Designing a minibinder for phage tail protein X

A tyrosine sits on a helix of phage tail protein X from Pseudoalteromonas, in a site it shares with tryptophans, arginines and a methionine. This protein, or possibly one domain of it, is the target of a 94-residue minibinder. The structures here are computed, so every effect on binding is a prediction and none is a measurement.

Target sequence: MNSTVSRDGERWDQLAVRTLGRSDMDTVNSIIAANPQLLPSTRYATTLIAGLKINLPSIQQIPQQTVGTAPWRR

Starting binder: SLSEEEVERIDEIAEEAKERLSGASSAEEKARVLRKVMRDLRRLLRENPSVEFEEALEELEEEFEHVNGTDSEGFLNQLGVQFLALAEEIKKAA

Modelled complex:
Amino acid sequence: MNSTVSRDGERWDQLAVRTLGRSDMDTVNSIIAANPQLLPSTRYATTLIAGLKINLPSIQQIPQQTVGTAPWRR
Amino acid sequence: SLSEEEVERIDEIAEEAKERLSGASSAEEKARVLRKVMRDLRRLLRENPSVEFEEALEELEEEFEHVNGTDSEGFLNQLGVQFLALAEEIKKAA
């Protein structure tokens, strides 16, 4: 999946779970960064309005966090 | 218009917050980190007033007050991203 459509009142972390299955800071930040065409007021809003096309990063481009992401800790 | 010392202070705020949020094992720990970030940024803006950034900080602080405990960790992760982005924007305006 390389894009999705935002839902009314959806938070960025909820969108991250729905589309990429993760809501860690690196995942959320990577999604926001993939959409530079959105105004800063939209990119850094807590909730989204419905109908925005949201581009998604590839999972392999999301940085690993050190806590809770080590393979042996899954 | 931020001094070199204040730019360095913003970098310290952001780096400490990133490290502590990465290492946090609970929503409560994440919330404590974000409260410190809010306090540090508010102090910086009191010393360097900016209507634009003061309003942005206030908006994020209001959103933080709406966090409740049942599914808060993802929301706190998102707020962490937003607060760190604000810190970076303040630094860029220097």

Each variant makes one edit to the incumbent, the best binder so far.

The binder's Gln82, on its fourth helix, rests against the target's Tyr44 and hydrogen-bonds to the backbone of Tyr44 and Ala45. Is the Gln82→Leu variant predicted to be better, worse or tied?

Result: Worse. The model cannot place this binder with confidence. Leucine has no polar group, so losing those hydrogen bonds is the likely cause.

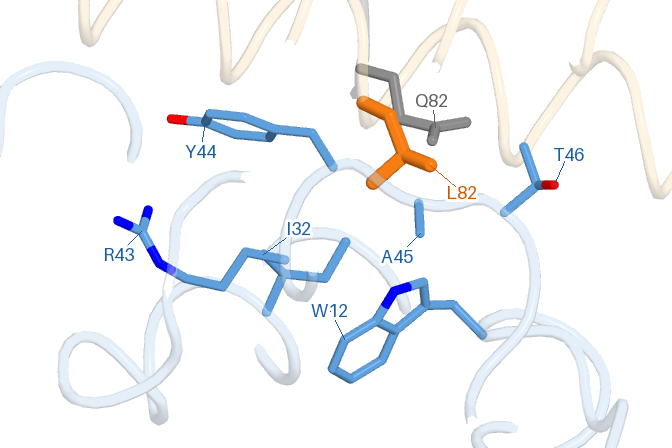
Gln82→Leu near the target's Arg43, Tyr44, Ala45 and Thr46, with the old side chain gray, the new one orange and target residues blue. In every panel, a dashed line is a polar contact in that particular model; the text follows the consensus of the predictions, so the two can differ.

Glu59, on the binder's third helix, has no lasting contact with the target. What does Glu59→Lys do to predicted affinity?

Result: It reduces it. The binding arrangement becomes uncertain, which the contacts do not explain.

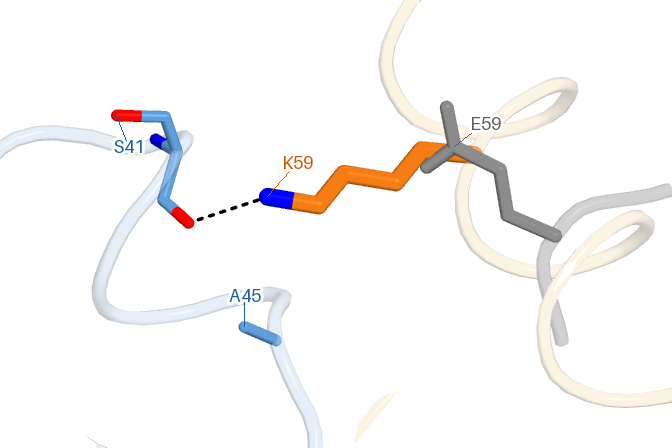
Glu59→Lys with the target's Ser41 and Ala45.

Val81, on the binder's fourth helix, nestles against the target's Met25, Val28 and Asn29. Is Val81→Arg expected to enhance or reduce affinity?

Result: It is expected to reduce it sharply. No reliable placement emerges. A long, charged side chain probably cannot fit this snug, largely nonpolar spot.

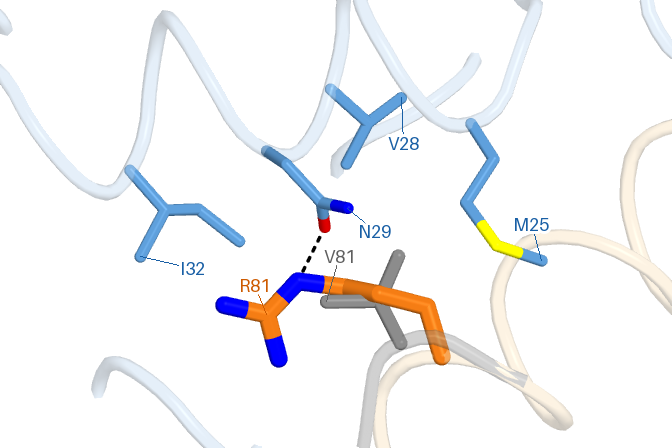
Val81→Arg among the target's Met25, Val28, Asn29 and Ile32.

One turn along, the binder's Ala85 touches the target's Tyr44. Does Ala85→Met come out better, worse or tied in the prediction?

Result: Better, and the variant becomes the incumbent. Met85 reaches the target's Ile32 and Arg43 as well as Tyr44, and the binder's Gln82 adds a hydrogen bond to the Arg43 backbone. The long, flexible side chain seems to fill space that alanine leaves empty.

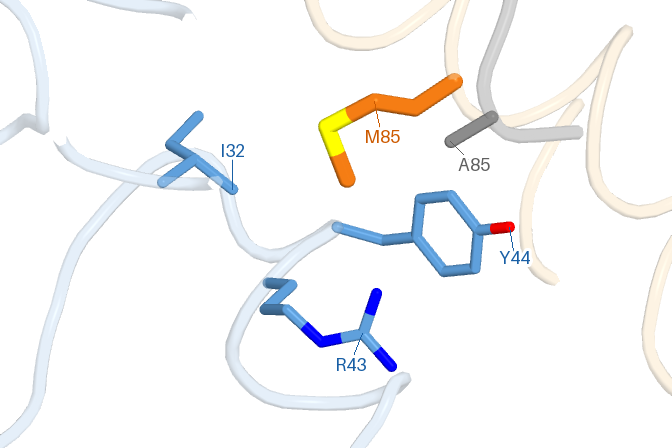
Ala85→Met beside the target's Ile32, Arg43 and Tyr44.

The binder's Gln82 now bonds to the target backbone at Arg43, Tyr44 and Ala45. How does Gln82→Ala change modelled affinity?

Result: It lowers it greatly. Ala82 still touches Tyr44 but makes none of those bonds, and a new one from the binder's Gln78 to the Ala45 backbone does not compensate. This again points to the glutamine's amide.

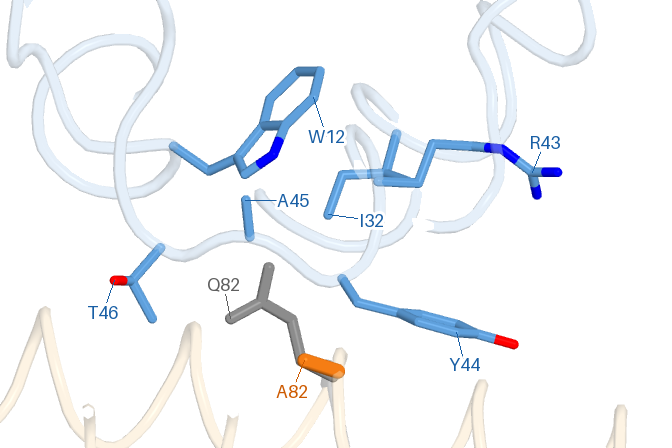
Gln82→Ala near the target's Arg43, Tyr44, Ala45 and Thr46.

Asp71, in a binder loop, forms a salt bridge with the target's Arg11. Should we expect Asp71→Glu to strengthen or weaken binding?

Result: Neither is expected, so the incumbent stays. Glu71 keeps the salt bridge, suggesting that the loop accommodates either length of acid.

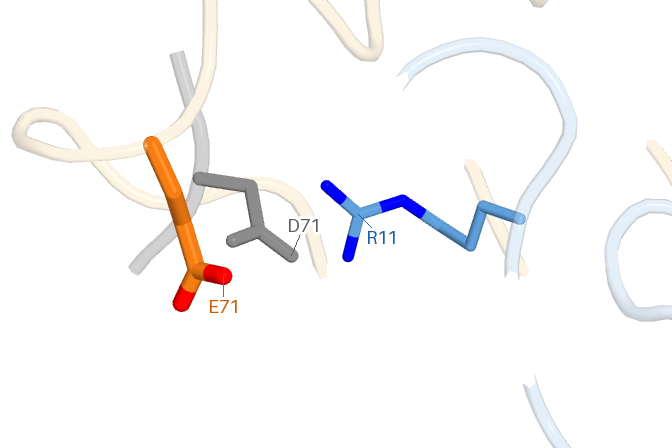
Asp71→Glu with the target's Arg11.

Phe75, on the binder's fourth helix, lies against the target's Arg11 and Thr46. Would you label the prediction for Phe75→Lys better, worse or a tie?

Result: Worse. Lys75 touches Arg11 but not Thr46. Elsewhere the binder's Gln78 leaves the target's Val28, while the binder's Ser22 meets the target's Trp72. Lysine probably suffers from lacking a broad ring and from bringing positive charge near an arginine.

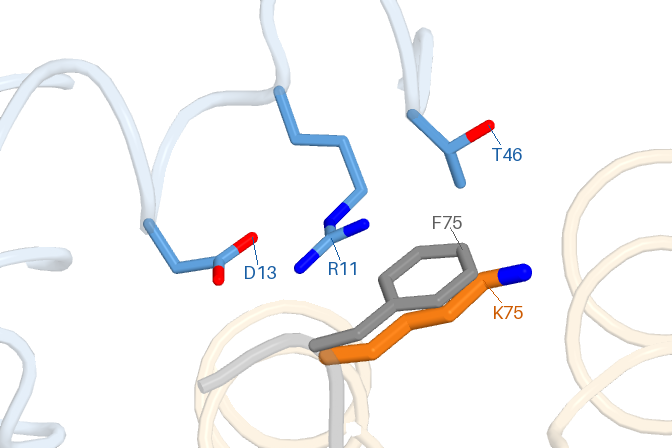
Phe75→Lys with the target's Arg11, Asp13 and Thr46.

Ala56, on the binder's third helix, only grazes the target's Tyr44. What happens to computed affinity with Ala56→Ile?

Result: It rises, and this edit joins Met85 in the incumbent. Ile56 presses against Tyr44, and the backbone of the binder's Met85 and Leu86 now hydrogen-bonds to that tyrosine. The larger nonpolar group plausibly steadies the ring between the two binder helices.

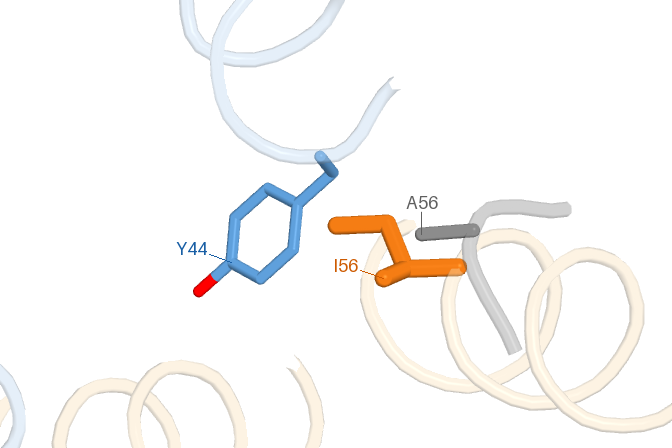
Ala56→Ile beside the target's Tyr44.

His66, farther along the binder's third helix, makes no persistent target contact. Is His66→Lys expected to be affinity-enhancing or affinity-reducing?

Result: It is expected to be neither, and the edit is left behind. Lys66 also stays clear of the target, which likely explains the tie.

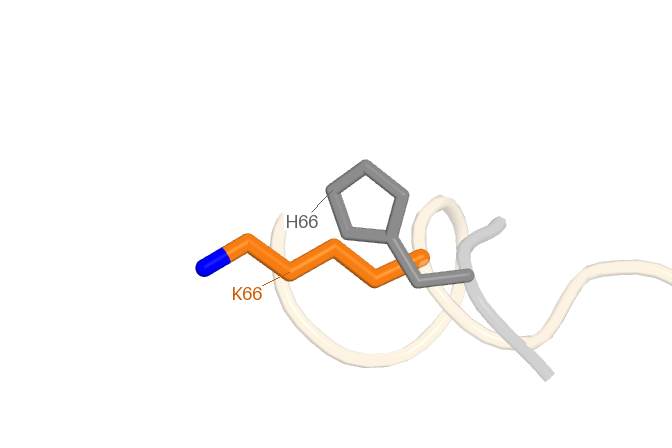
His66→Lys, with no target residue close enough to draw.

Gly74, on the binder's fourth helix, just brushes the target's Asp13 and Ser23. Is Gly74→Arg modelled as better, worse or tied?

Result: Worse. Arg74 gains a salt bridge with Asp13 and contact with Ser23. However, the binder loses the backbone hydrogen bonds from Phe75 to Asp13 and from Leu86 to Tyr44, and its Asn77 parts from the target's Asp24. The added bulk may shift the helix at a cost greater than the salt bridge repays.

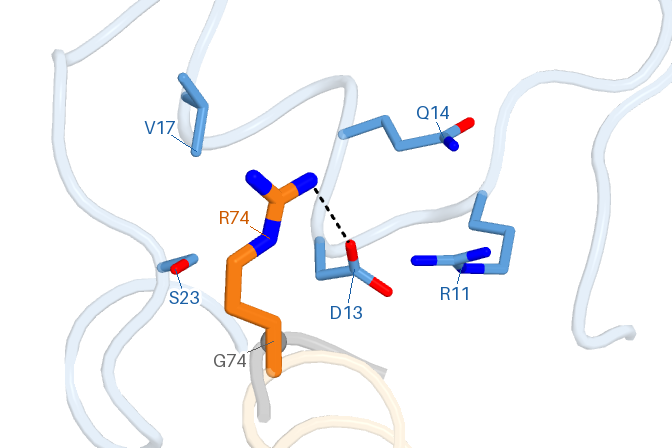
Gly74→Arg near the target's Arg11, Asp13 and Ser23.

With Ile56 and Met85 in place, the binder's Gln82 still bonds to the target backbone from Arg43 to Ala45. What does Gln82→Leu do to predicted affinity in this setting?

Result: It reduces it severely. Leu82 touches the target's Tyr44 and Thr46, and the binder's Gln78 also settles against Thr46, but the hydrogen bonds from position 82 are gone. The binder's Asn77, Gln78 and Met85 lose touch with Asp24, Val28 and Arg43, respectively. Nonpolar contact apparently cannot replace the amide.

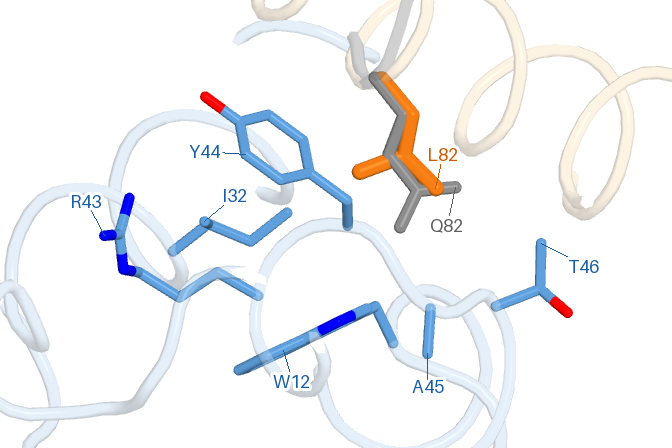
Gln82→Leu with the target's Arg43, Tyr44, Ala45 and Thr46.

The binder's Glu59 still has no stable partner on the target. On this incumbent, is Glu59→Lys expected to enhance or reduce affinity?

Result: Neither is expected, and Glu59 stays. Lys59 finds no partner either. The earlier penalty may reflect a starting interface that was easier to unsettle, though the contacts cannot confirm this.

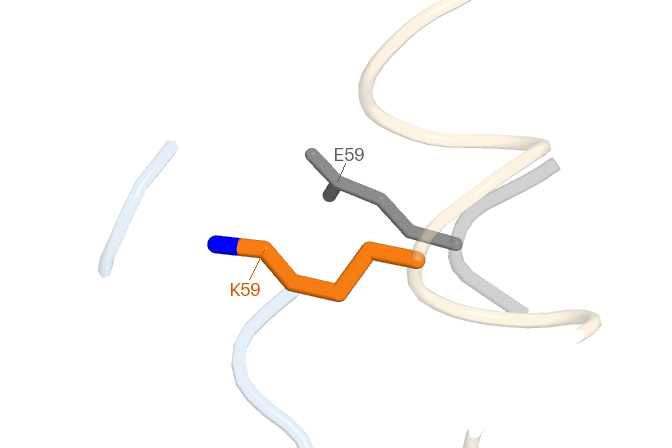
Glu59→Lys, with no target residue within drawing range.

Glu4, near the start of the binder's first helix, makes no regular contact with the target. Does the prediction for Glu4→Pro read better, worse or tied?

Result: Tied, so the incumbent stands. Pro4 is also out of contact, and proline is often tolerated in a helix's first turn.

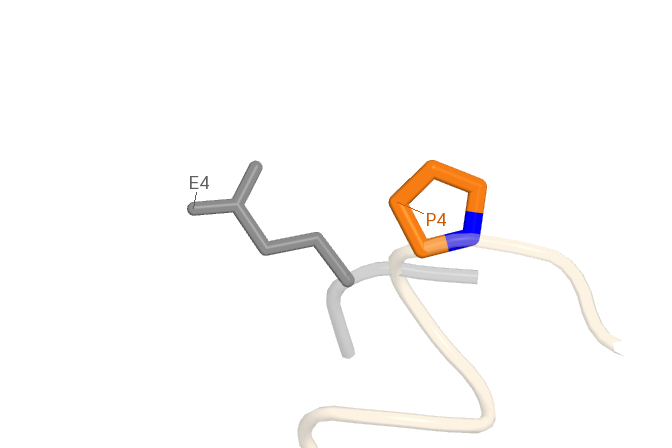
Glu4→Pro, with no target residue near enough to show.

The binder's Val81 now contacts the target's Trp72 along with Met25, Val28 and Asn29. How does Val81→Tyr affect computed affinity?

Result: It cuts it steeply. The model finds no dependable way to seat the binder. Since uncharged tyrosine fares poorly just as arginine does, size is the likely shared problem.

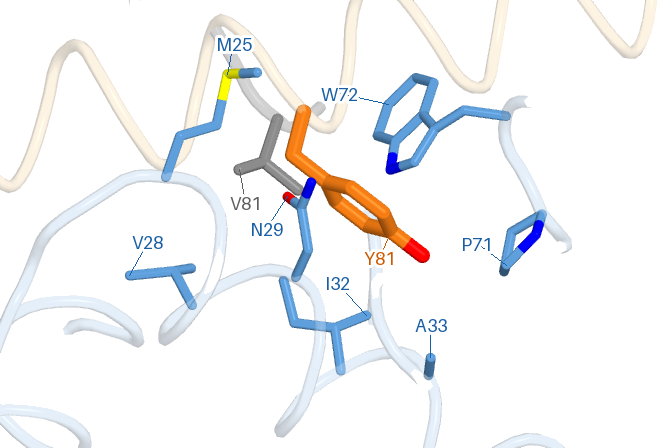
Val81→Tyr among the target's Met25, Val28, Asn29 and Trp72.

Glu15, on the binder's first helix, forms a salt bridge with the target's Arg73. Is Glu15→Tyr expected to strengthen or weaken binding?

Result: It is expected to do neither, and Glu15 stays. Tyr15 holds no lasting target contact, so the salt bridge seems to contribute little, as is common for exposed charge pairs.

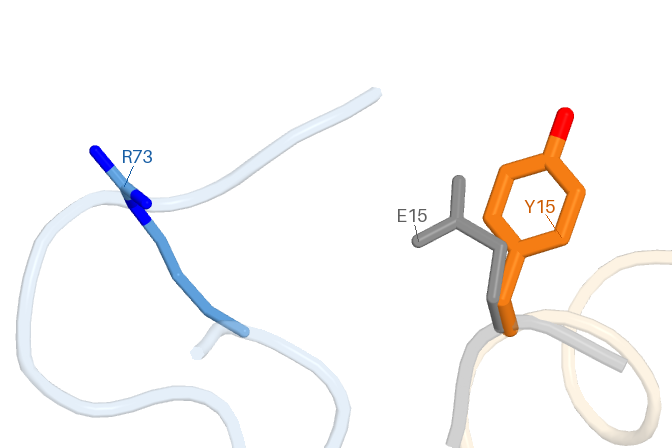
Glu15→Tyr with the target's Arg73.

The binder's Met85 lies against the target's Ile32, Arg43 and Tyr44, and its backbone bonds to Tyr44. Is Met85→Ile predicted to be better, worse or tied?

Result: Worse. Ile85 keeps Ile32 and Tyr44 but misses Arg43, and the backbone bonds from binder positions 85 and 86 to Tyr44 disappear. The shorter, branched side chain probably lacks methionine's reach.

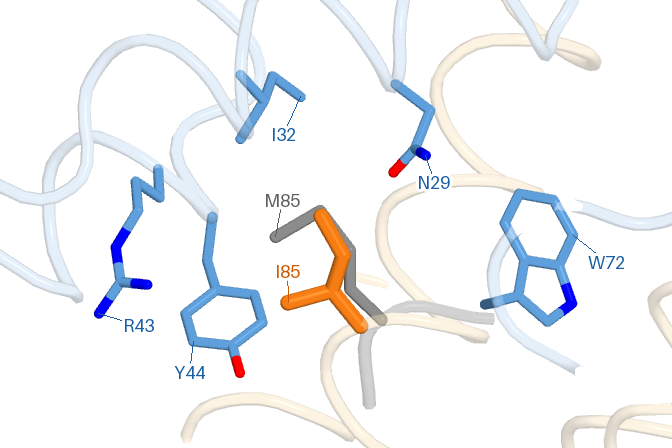
Met85→Ile beside the target's Ile32, Arg43 and Tyr44.

The best design overall carries Ala56→Ile/Ala85→Met. It is predicted to bind far better than the start, and its interface is modelled with confidence.

Final binder: SLSEEEVERIDEIAEEAKERLSGASSAEEKARVLRKVMRDLRRLLRENPSVEFEEILEELEEEFEHVNGTDSEGFLNQLGVQFLMLAEEIKKAA

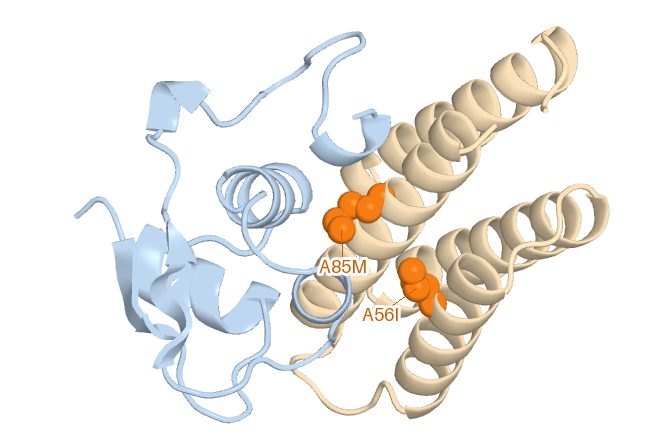
The whole final complex, with the target pale blue, the binder pale orange and the side chains that differ from the start as orange spheres.

What does this target want? The predictions favor a binder whose fourth helix carries the interface, with nonpolar side chains around the target's Tyr44: isoleucine at binder position 56 and a long, flexible methionine at 85. They favor glutamine at 82 to bond with the target backbone from Arg43 to Ala45, compact valine at 81 against Met25, Val28, Asn29 and Trp72, and phenylalanine at 75 over Arg11 and Thr46. The binder's Glu63, Asn77 and Gln78 supply further hydrogen bonds, though no variant tests them.

The predictions argue against nonpolar replacements at binder position 82, large side chains at 81, lysine at 75, a branched isoleucine in place of Met85, and arginine at 74, even with the salt bridge it makes. Edits away from the target, or at its outlying salt bridges, bring no predicted gain.